# Fitting a minibinder to a DUF4332 domain-containing protein

The surface this binder covers is a patchwork of short helices and loops on a DUF4332 domain-containing protein from Cyanophyceae. Leucines and a histidine lie near its middle, with polar and positively charged side chains around them. The 70-residue minibinder meets it mainly through helices 2 and 4. All structures and binding outcomes here come from a structure prediction model, and none is measured experimentally.

Target sequence: MIRMRSTDSASSGNWAIAKLPGLKAADCDRLQGCGIKTTYQLLNQTRKPQGAEDLAAKLKISSHYVKKWAVLADLARIPGVGYQYCGLVLHCGVVSPQQLGQTQIQRFYPQLMRLCVSATRQTTVCPSRGDVVSWIQAAQCVKPLN

Starting binder: MTFEELLEKNKKKIKKSENPLDYLLKIKQKRFLKLSETEKFKKKSPEERFEILDELFNIAMEFYEKLQKQ

Modelled complex:
Amino acid sequence: MIRMRSTDSASSGNWAIAKLPGLKAADCDRLQGCGIKTTYQLLNQTRKPQGAEDLAAKLKISSHYVKKWAVLADLARIPGVGYQYCGLVLHCGVVSPQQLGQTQIQRFYPQLMRLCVSATRQTTVCPSRGDVVSWIQAAQCVKPLN
Amino acid sequence: MTFEELLEKNKKKIKKSENPLDYLLKIKQKRFLKLSETEKFKKKSPEERFEILDELFNIAMEFYEKLQKQ
Repeated sequence: MIRMRSTDSASSGNWAIAKLPGLKAADCDRLQGCGIKTTYQLLNQTRKPQGAEDLAAKLKISSHYVKKWAVLADLARIPGVGYQYCGLVLHCGVVSPQQLGQTQIQRFYPQLMRLCVSATRQTTVCPSRGDVVSWIQAAQCVKPLN
Repeated sequence: MTFEELLEKNKKKIKKSENPLDYLLKIKQKRFLKLSETEKFKKKSPEERFEILDELFNIAMEFYEKLQKQ
């Protein structure tokens, strides 16, 4: 997520679950209590048939929260996107690496920058056009874990 | 008008679209961008702005799930 500016290097596409943007502390604790401490562990659970629904029932929350976290975790696998930008990508209406890989930079980049500037008030934390081209290319090579 | 009311007003258009989820999320984005032009919103921190954006997404997804059940 872009409001969580970071000097961390993105290395593996597998992040601590606490890094997911918008994940409240209580929900983070509940996930960790269920043995879900990384974004890959979340994806492994949610890729199963009914996996997101089963997890949501265990956590006693609506399944759309779990599905949102899973989409964020999936997007965060994309090199260059990571936990820093997966929220921005999601809020542009992109819900999978496959969808991102099929986007047209001419439509997507202006939309993304408008949203990023509106959300952060800081153009310096927003990705360059070249960064986003790289994301789209990288997304084309990412295989779904499900 | 609340975001929930805006979604309900657009219910038929969402259901008729080729991609209802995509259409719904575009309405959400437009709503956020309109909110971002207000003076009250301009005073909010980036964290508060993200919470608003995230809440709009949660509302949209709950609405979408209800549409899937009809």

Each trial alters the running best, initially the starting binder, and is compared with it. Substitutions are always in the binder and carry forward only where stated.

## The R121 edge and the H91 centre

Trial 1. What follows from F to D at position 41 and E to Y at position 51? F41, in helix 3, grazes target S118, while E51 has no stable partner.

Prediction: The design ranks lower. D41 forms a salt bridge with target R121, and Y51 finds no partner. An exposed charge pair may not repay the loss of a phenyl ring, though either substitution could be responsible.

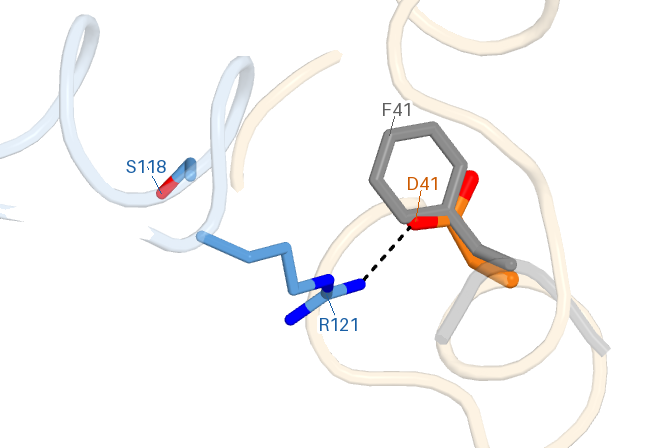
F to D at position 41 beside target S118 and R121, with the old side chain gray, the new one orange and target residues blue. These views use one predicted model apiece and draw its polar contacts as dashes; the text counts only contacts that most of the models share.

Trial 2. How does the binder take D to A at position 22 with L to I at position 53? D22 brushes target G93 and Q99; L53, in helix 4, rests on target H91 and L115.

Prediction: Predicted binding is reduced. A22 has no lasting contact. I53 keeps both partners, but binder F32 loses target S118, so branching closer to the backbone may disturb neighbouring packing.

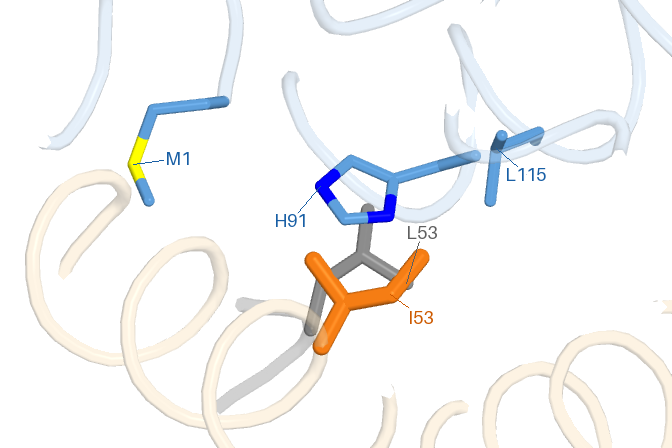
L to I at position 53, with target M1, H91 and L115.

Trial 3. What about L to T at position 25 and E to Y at position 62? L25 lies against target G93, and E62 against target H64.

Prediction: The ranking is essentially unchanged. Both replacements keep those contacts, and binder Q29 gains a hydrogen bond to the backbone of target H91.

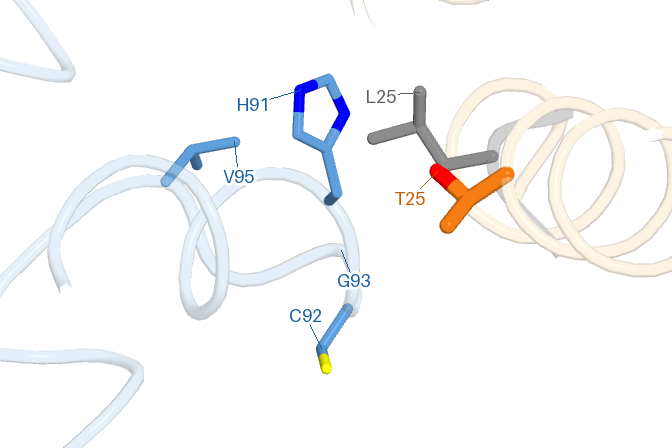
L to T at position 25, with target H91, C92, G93 and V95.

Trial 4. What happens with K to N at position 28 and L to S at position 53? K28 hydrogen-bonds to the side chain and backbone of target H91, which L53 also touches.

Prediction: There is a large predicted loss, and no reliable binding arrangement emerges. Small, polar serine may leave a hydrophobic gap, but the two effects cannot be separated.

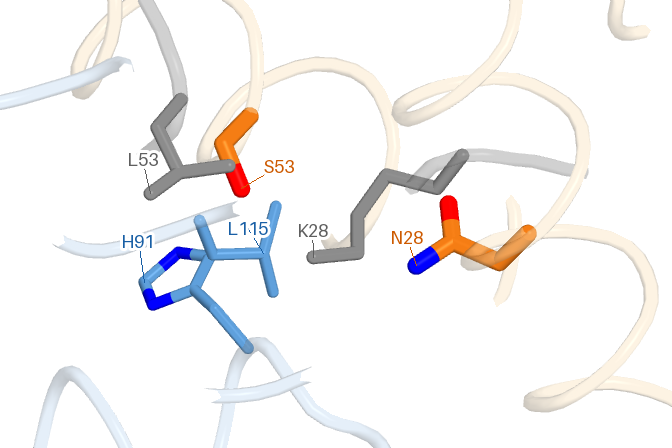
L to S at position 53 and K to N at position 28, with target H91 and L115.

Trial 5. And L to Y at both positions 33 and 53? L33 contacts target R114 and L115, and L53 shares L115 with it.

Prediction: This ranks far lower, with the binder's placement uncertain. A bulky ring may crowd the centre of the interface.

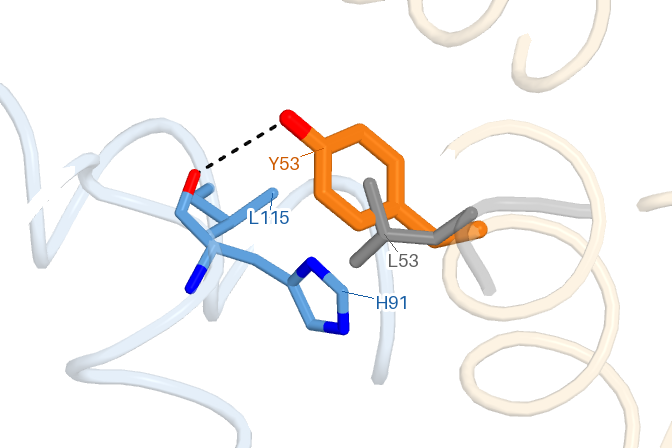
L to Y at position 53, with target H91 and L115.

## The V95 and H64 flanks

Trial 6. What comes of L to F at position 21 and K to I at position 28, both in helix 2? L21 has no consistent target contact, while K28 makes its hydrogen bonds to target H91.

Prediction: Predicted affinity increases greatly, and both substitutions enter the running best. F21 reaches target V95, while I28 has no regular partner. Binder Q29 now bonds to the backbone of target H91, and binder E62 to target S62 and H64. The ring may add hydrophobic coverage, and removing lysine may spare the cost of burying a charge, but neither is tested alone.

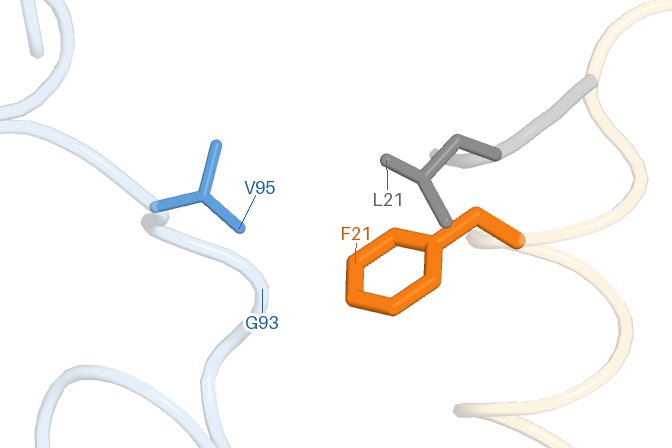
L to F at position 21, with target G93 and V95.

Trial 7. Does L to I at position 67 matter? L67, near the end of helix 4, makes no sustained target contact.

Prediction: Predicted binding is unchanged. I67 also stays clear of the target, which probably explains the indifference.

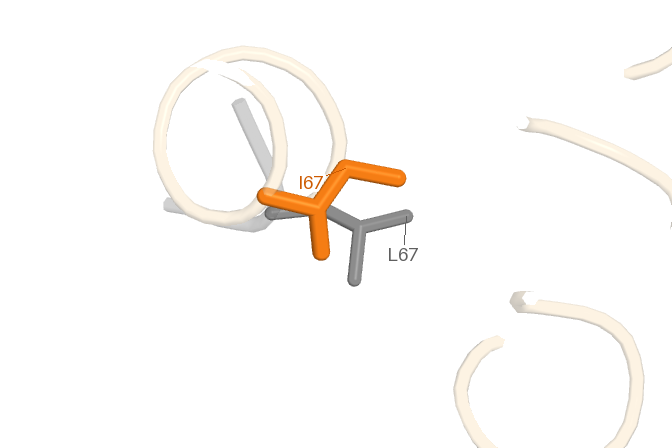
L to I at position 67, with no target residue near enough to draw.

Trial 8. How does E to M at position 62 fare? E62 now hydrogen-bonds to target S62 and H64, and leans on the latter.

Prediction: The result is a predicted loss. M62 still touches H64 but makes neither bond, which likely explains the drop. Tyrosine's neutral showing in trial 3 came with a second substitution, and before those bonds existed.

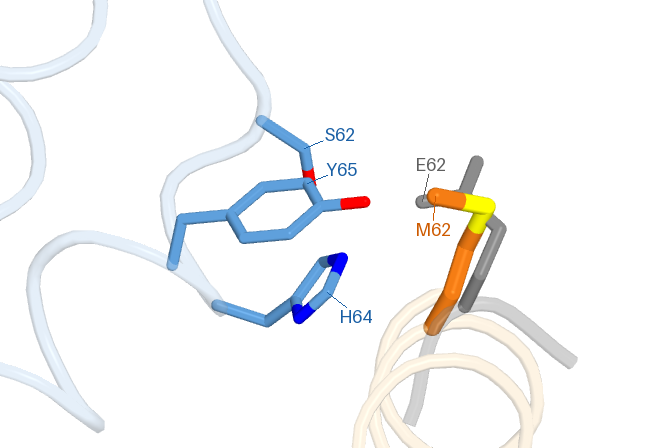
E to M at position 62, with target S62, H64 and Y65.

Trial 9. What of L to V at position 53 with N to L at position 58? L53 sits on target H91 and L115; N58 contacts target Y65 and hydrogen-bonds to target K68.

Prediction: Predicted affinity decreases sharply, leaving no trustworthy model of the complex. Valine is shorter than leucine, and leucine cannot accept a hydrogen bond from lysine; either could contribute.

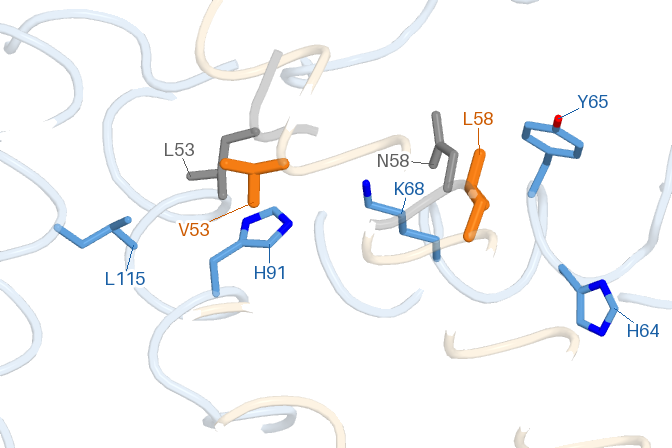
N to L at position 58 and L to V at position 53, with target H64, Y65, K68, H91 and L115.

Trial 10. Where do F to Y at position 21 and M to R at position 61 lead? F21 covers target V95, and M61 lies along target H64.

Prediction: The design ranks much lower. Both contacts persist, but binder E62 loses its bonds to target S62 and H64. Added polarity may suit these packing sites poorly, particularly a positive charge near target K68, though the cause is not isolated.

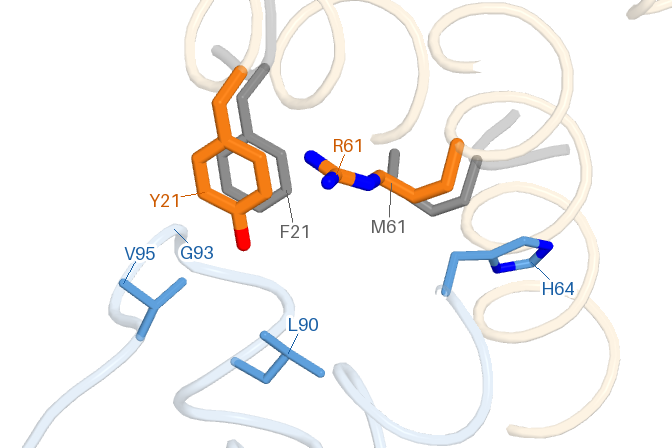
F to Y at position 21 and M to R at position 61, with target H64, L90, G93 and V95.

## Helix 2 along G93 and L115

Trial 11. What results from F to L at position 32 and N to Q at position 58? F32 spans target L115, S118 and A119, while N58 meets target Y65 and K68.

Prediction: Predicted binding is greatly reduced, and the model settles on no dependable placement. Leucine may cover too little of the patch, or the longer glutamine may misplace its amide.

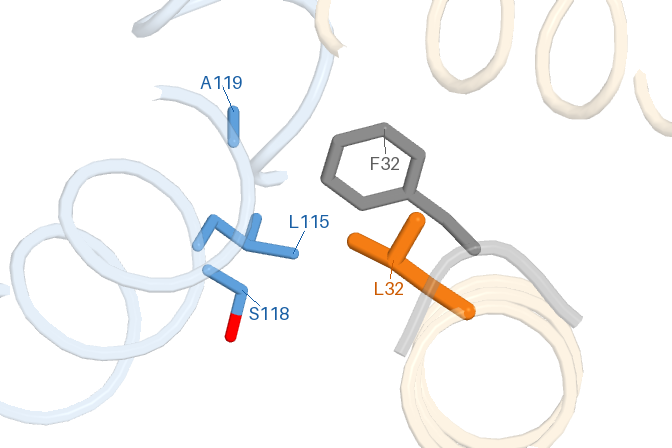
F to L at position 32, with target L115, S118 and A119.

Trial 12. How about L to I at position 25? L25 sits against target G93.

Prediction: This is a predicted gain, and I25 joins the running best. Its partner is still G93, so the contacts do not explain the result. Isoleucine's shape may fit more snugly against the backbone that glycine leaves exposed.

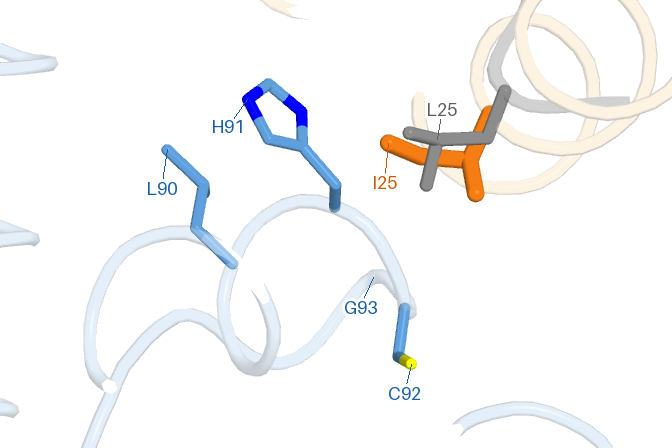
L to I at position 25, with target L90, H91, C92 and G93.

Trial 13. What does F to R at position 32 do alone? The phenyl ring lies across target L115, S118 and A119.

Prediction: A large predicted loss follows. R32 hydrogen-bonds to target H91 and keeps L115 but leaves S118 and A119, while binder L53 loses H91. The new bonds apparently cannot replace a broad nonpolar ring.

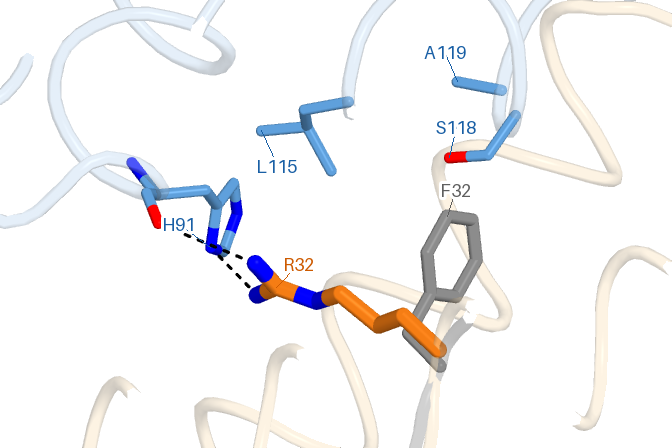
F to R at position 32, with target H91, L115, S118 and A119.

## Helix 4 along H64 and K68

Trial 14. What is the effect of E to H at position 65? E65 hydrogen-bonds to target S63.

Prediction: The design ranks about level. H65 trades that bond for contact with target H64, perhaps an even exchange at an exposed edge.

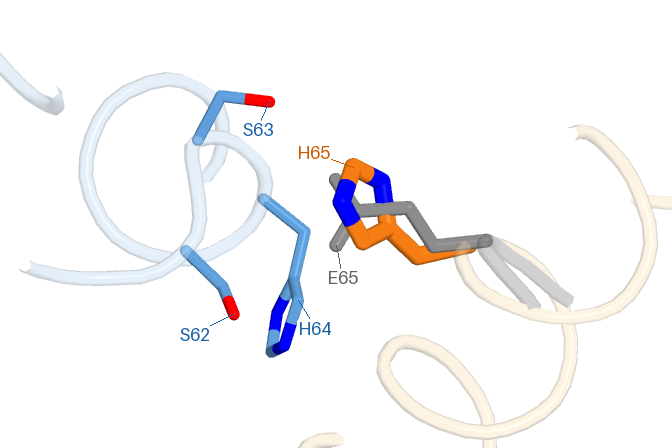
E to H at position 65, with target S62, S63 and H64.

Trial 15. And F to Y at position 57? F57 nestles among target K68, L90 and H91.

Prediction: Predicted affinity holds steady. Y57 keeps the same partners, suggesting that the ring does the packing and the hydroxyl has room.

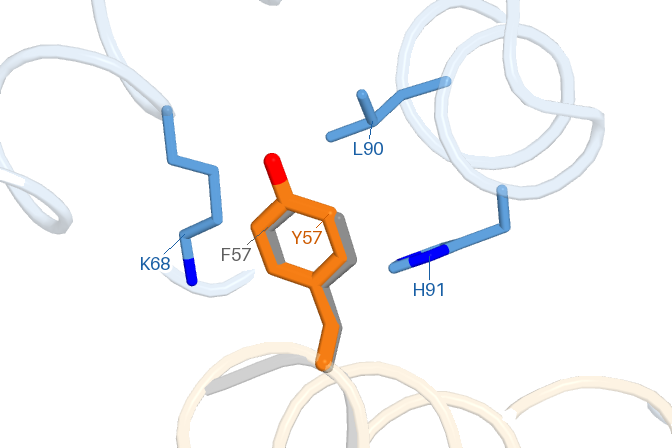
F to Y at position 57, with target K68, L90 and H91.

Trial 16. How does M to L at position 61 compare? M61 rests on target H64.

Prediction: It ranks lower. L61 touches target K68 instead. Binder E62 swaps its bonds to target S62 and H64 for one to target Y65, and binder E65 loses target S63. Given trial 10, methionine may suit this spot by being both flexible and uncharged.

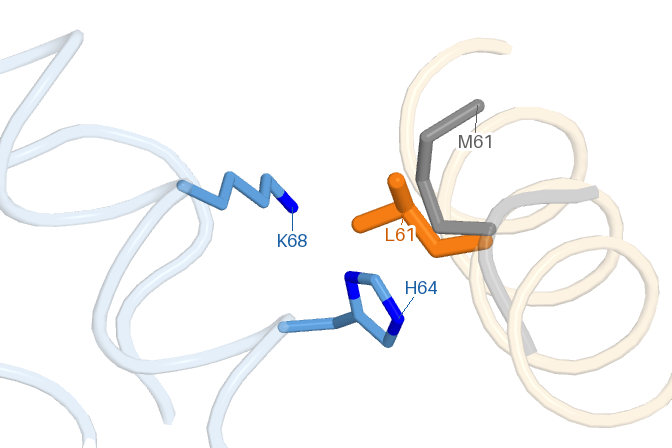
M to L at position 61, with target H64 and K68.

Trial 17. What happens on reversing a charge, with E to K at position 65? E65 still bonds to target S63.

Prediction: Predicted binding is unchanged. K65 bonds to target S62, which binder E62 relinquishes. Serine can partner either charge, which may explain the tolerance.

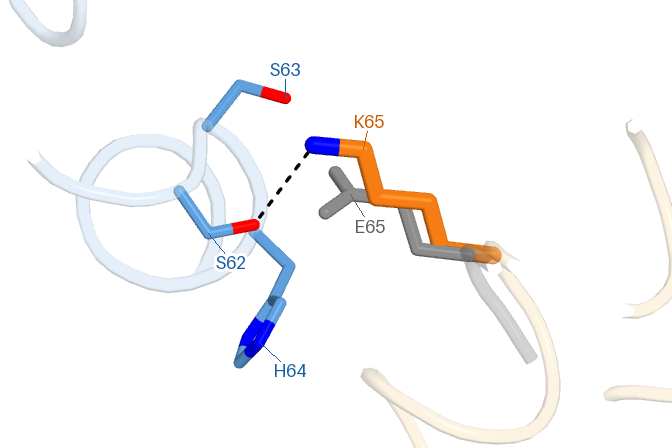
E to K at position 65, with target S62, S63 and H64.

## The rim near R114

Trial 18. What about L to Y at position 33 with K to H at position 42? L33 now touches only target R114; K42 lies against target R121, a like charge.

Prediction: The ranking stays about the same. Y33 adds target L115 and S118, bonding to the L115 backbone, and the backbone of H42 bonds to target R121. This tolerance points to Y53 as the likelier problem in trial 5, although the surrounding design differs.

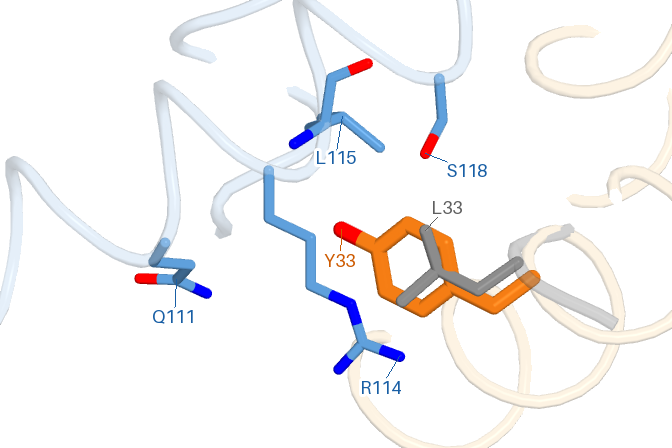
L to Y at position 33, with target Q111, R114, L115 and S118.

Trial 19. How does L to F at position 33 do alone? The leucine's partner is target R114.

Prediction: There is no clear predicted gain or loss. F33 also reaches target L115 and S118, so broader contact need not mean a higher rank.

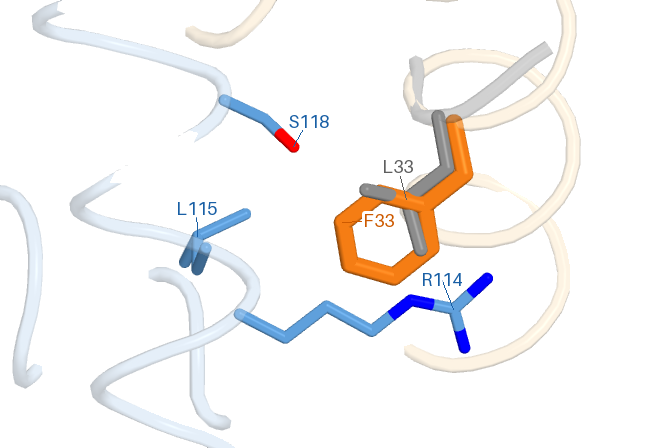
L to F at position 33, with target R114, L115 and S118.

## What this target wants

The best design overall comes from trial 12 and carries F21, I25 and I28. It ranks far above the start, and its interface is predicted with confidence.

Final binder: MTFEELLEKNKKKIKKSENPFDYLIKIIQKRFLKLSETEKFKKKSPEERFEILDELFNIAMEFYEKLQKQ

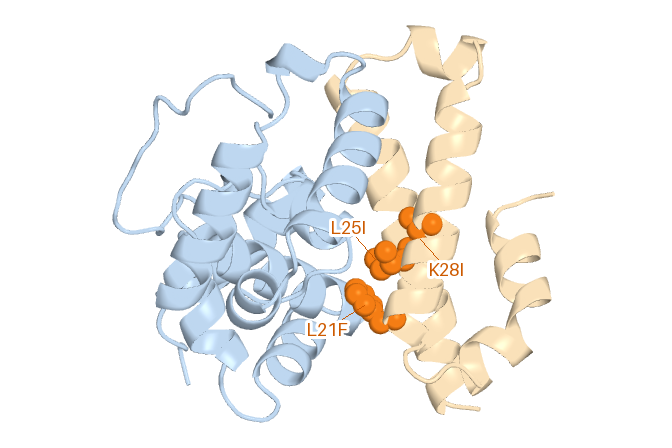
The final complex, with the target pale blue, the binder pale orange and side chains that differ from the start as orange spheres.

The predictions favor a nonpolar centre: binder F32 over target L115, S118 and A119, binder L53 against target H91, and F or Y at position 57 beside target L90. Every design replacing L53 ranks lower, though each includes another substitution. At the target's G93 and V95 loop, they favor binder I25 and F21, the latter introduced together with I28.

Around this centre, the preferred design keeps polar partners. Binder Q29 bonds to the backbone of target H91, binder D54 and N58 to target K68, and binder E62 to target S62 and H64, with flexible binder M61 alongside. Binder positions 33, 65 and 67 tolerate the alternatives tried.

The predictions argue against resizing the side chain at position 53, putting arginine at position 32, replacing M61, or giving up the hydrogen bonds of E62. They also caution against trading established nonpolar packing for a new polar contact.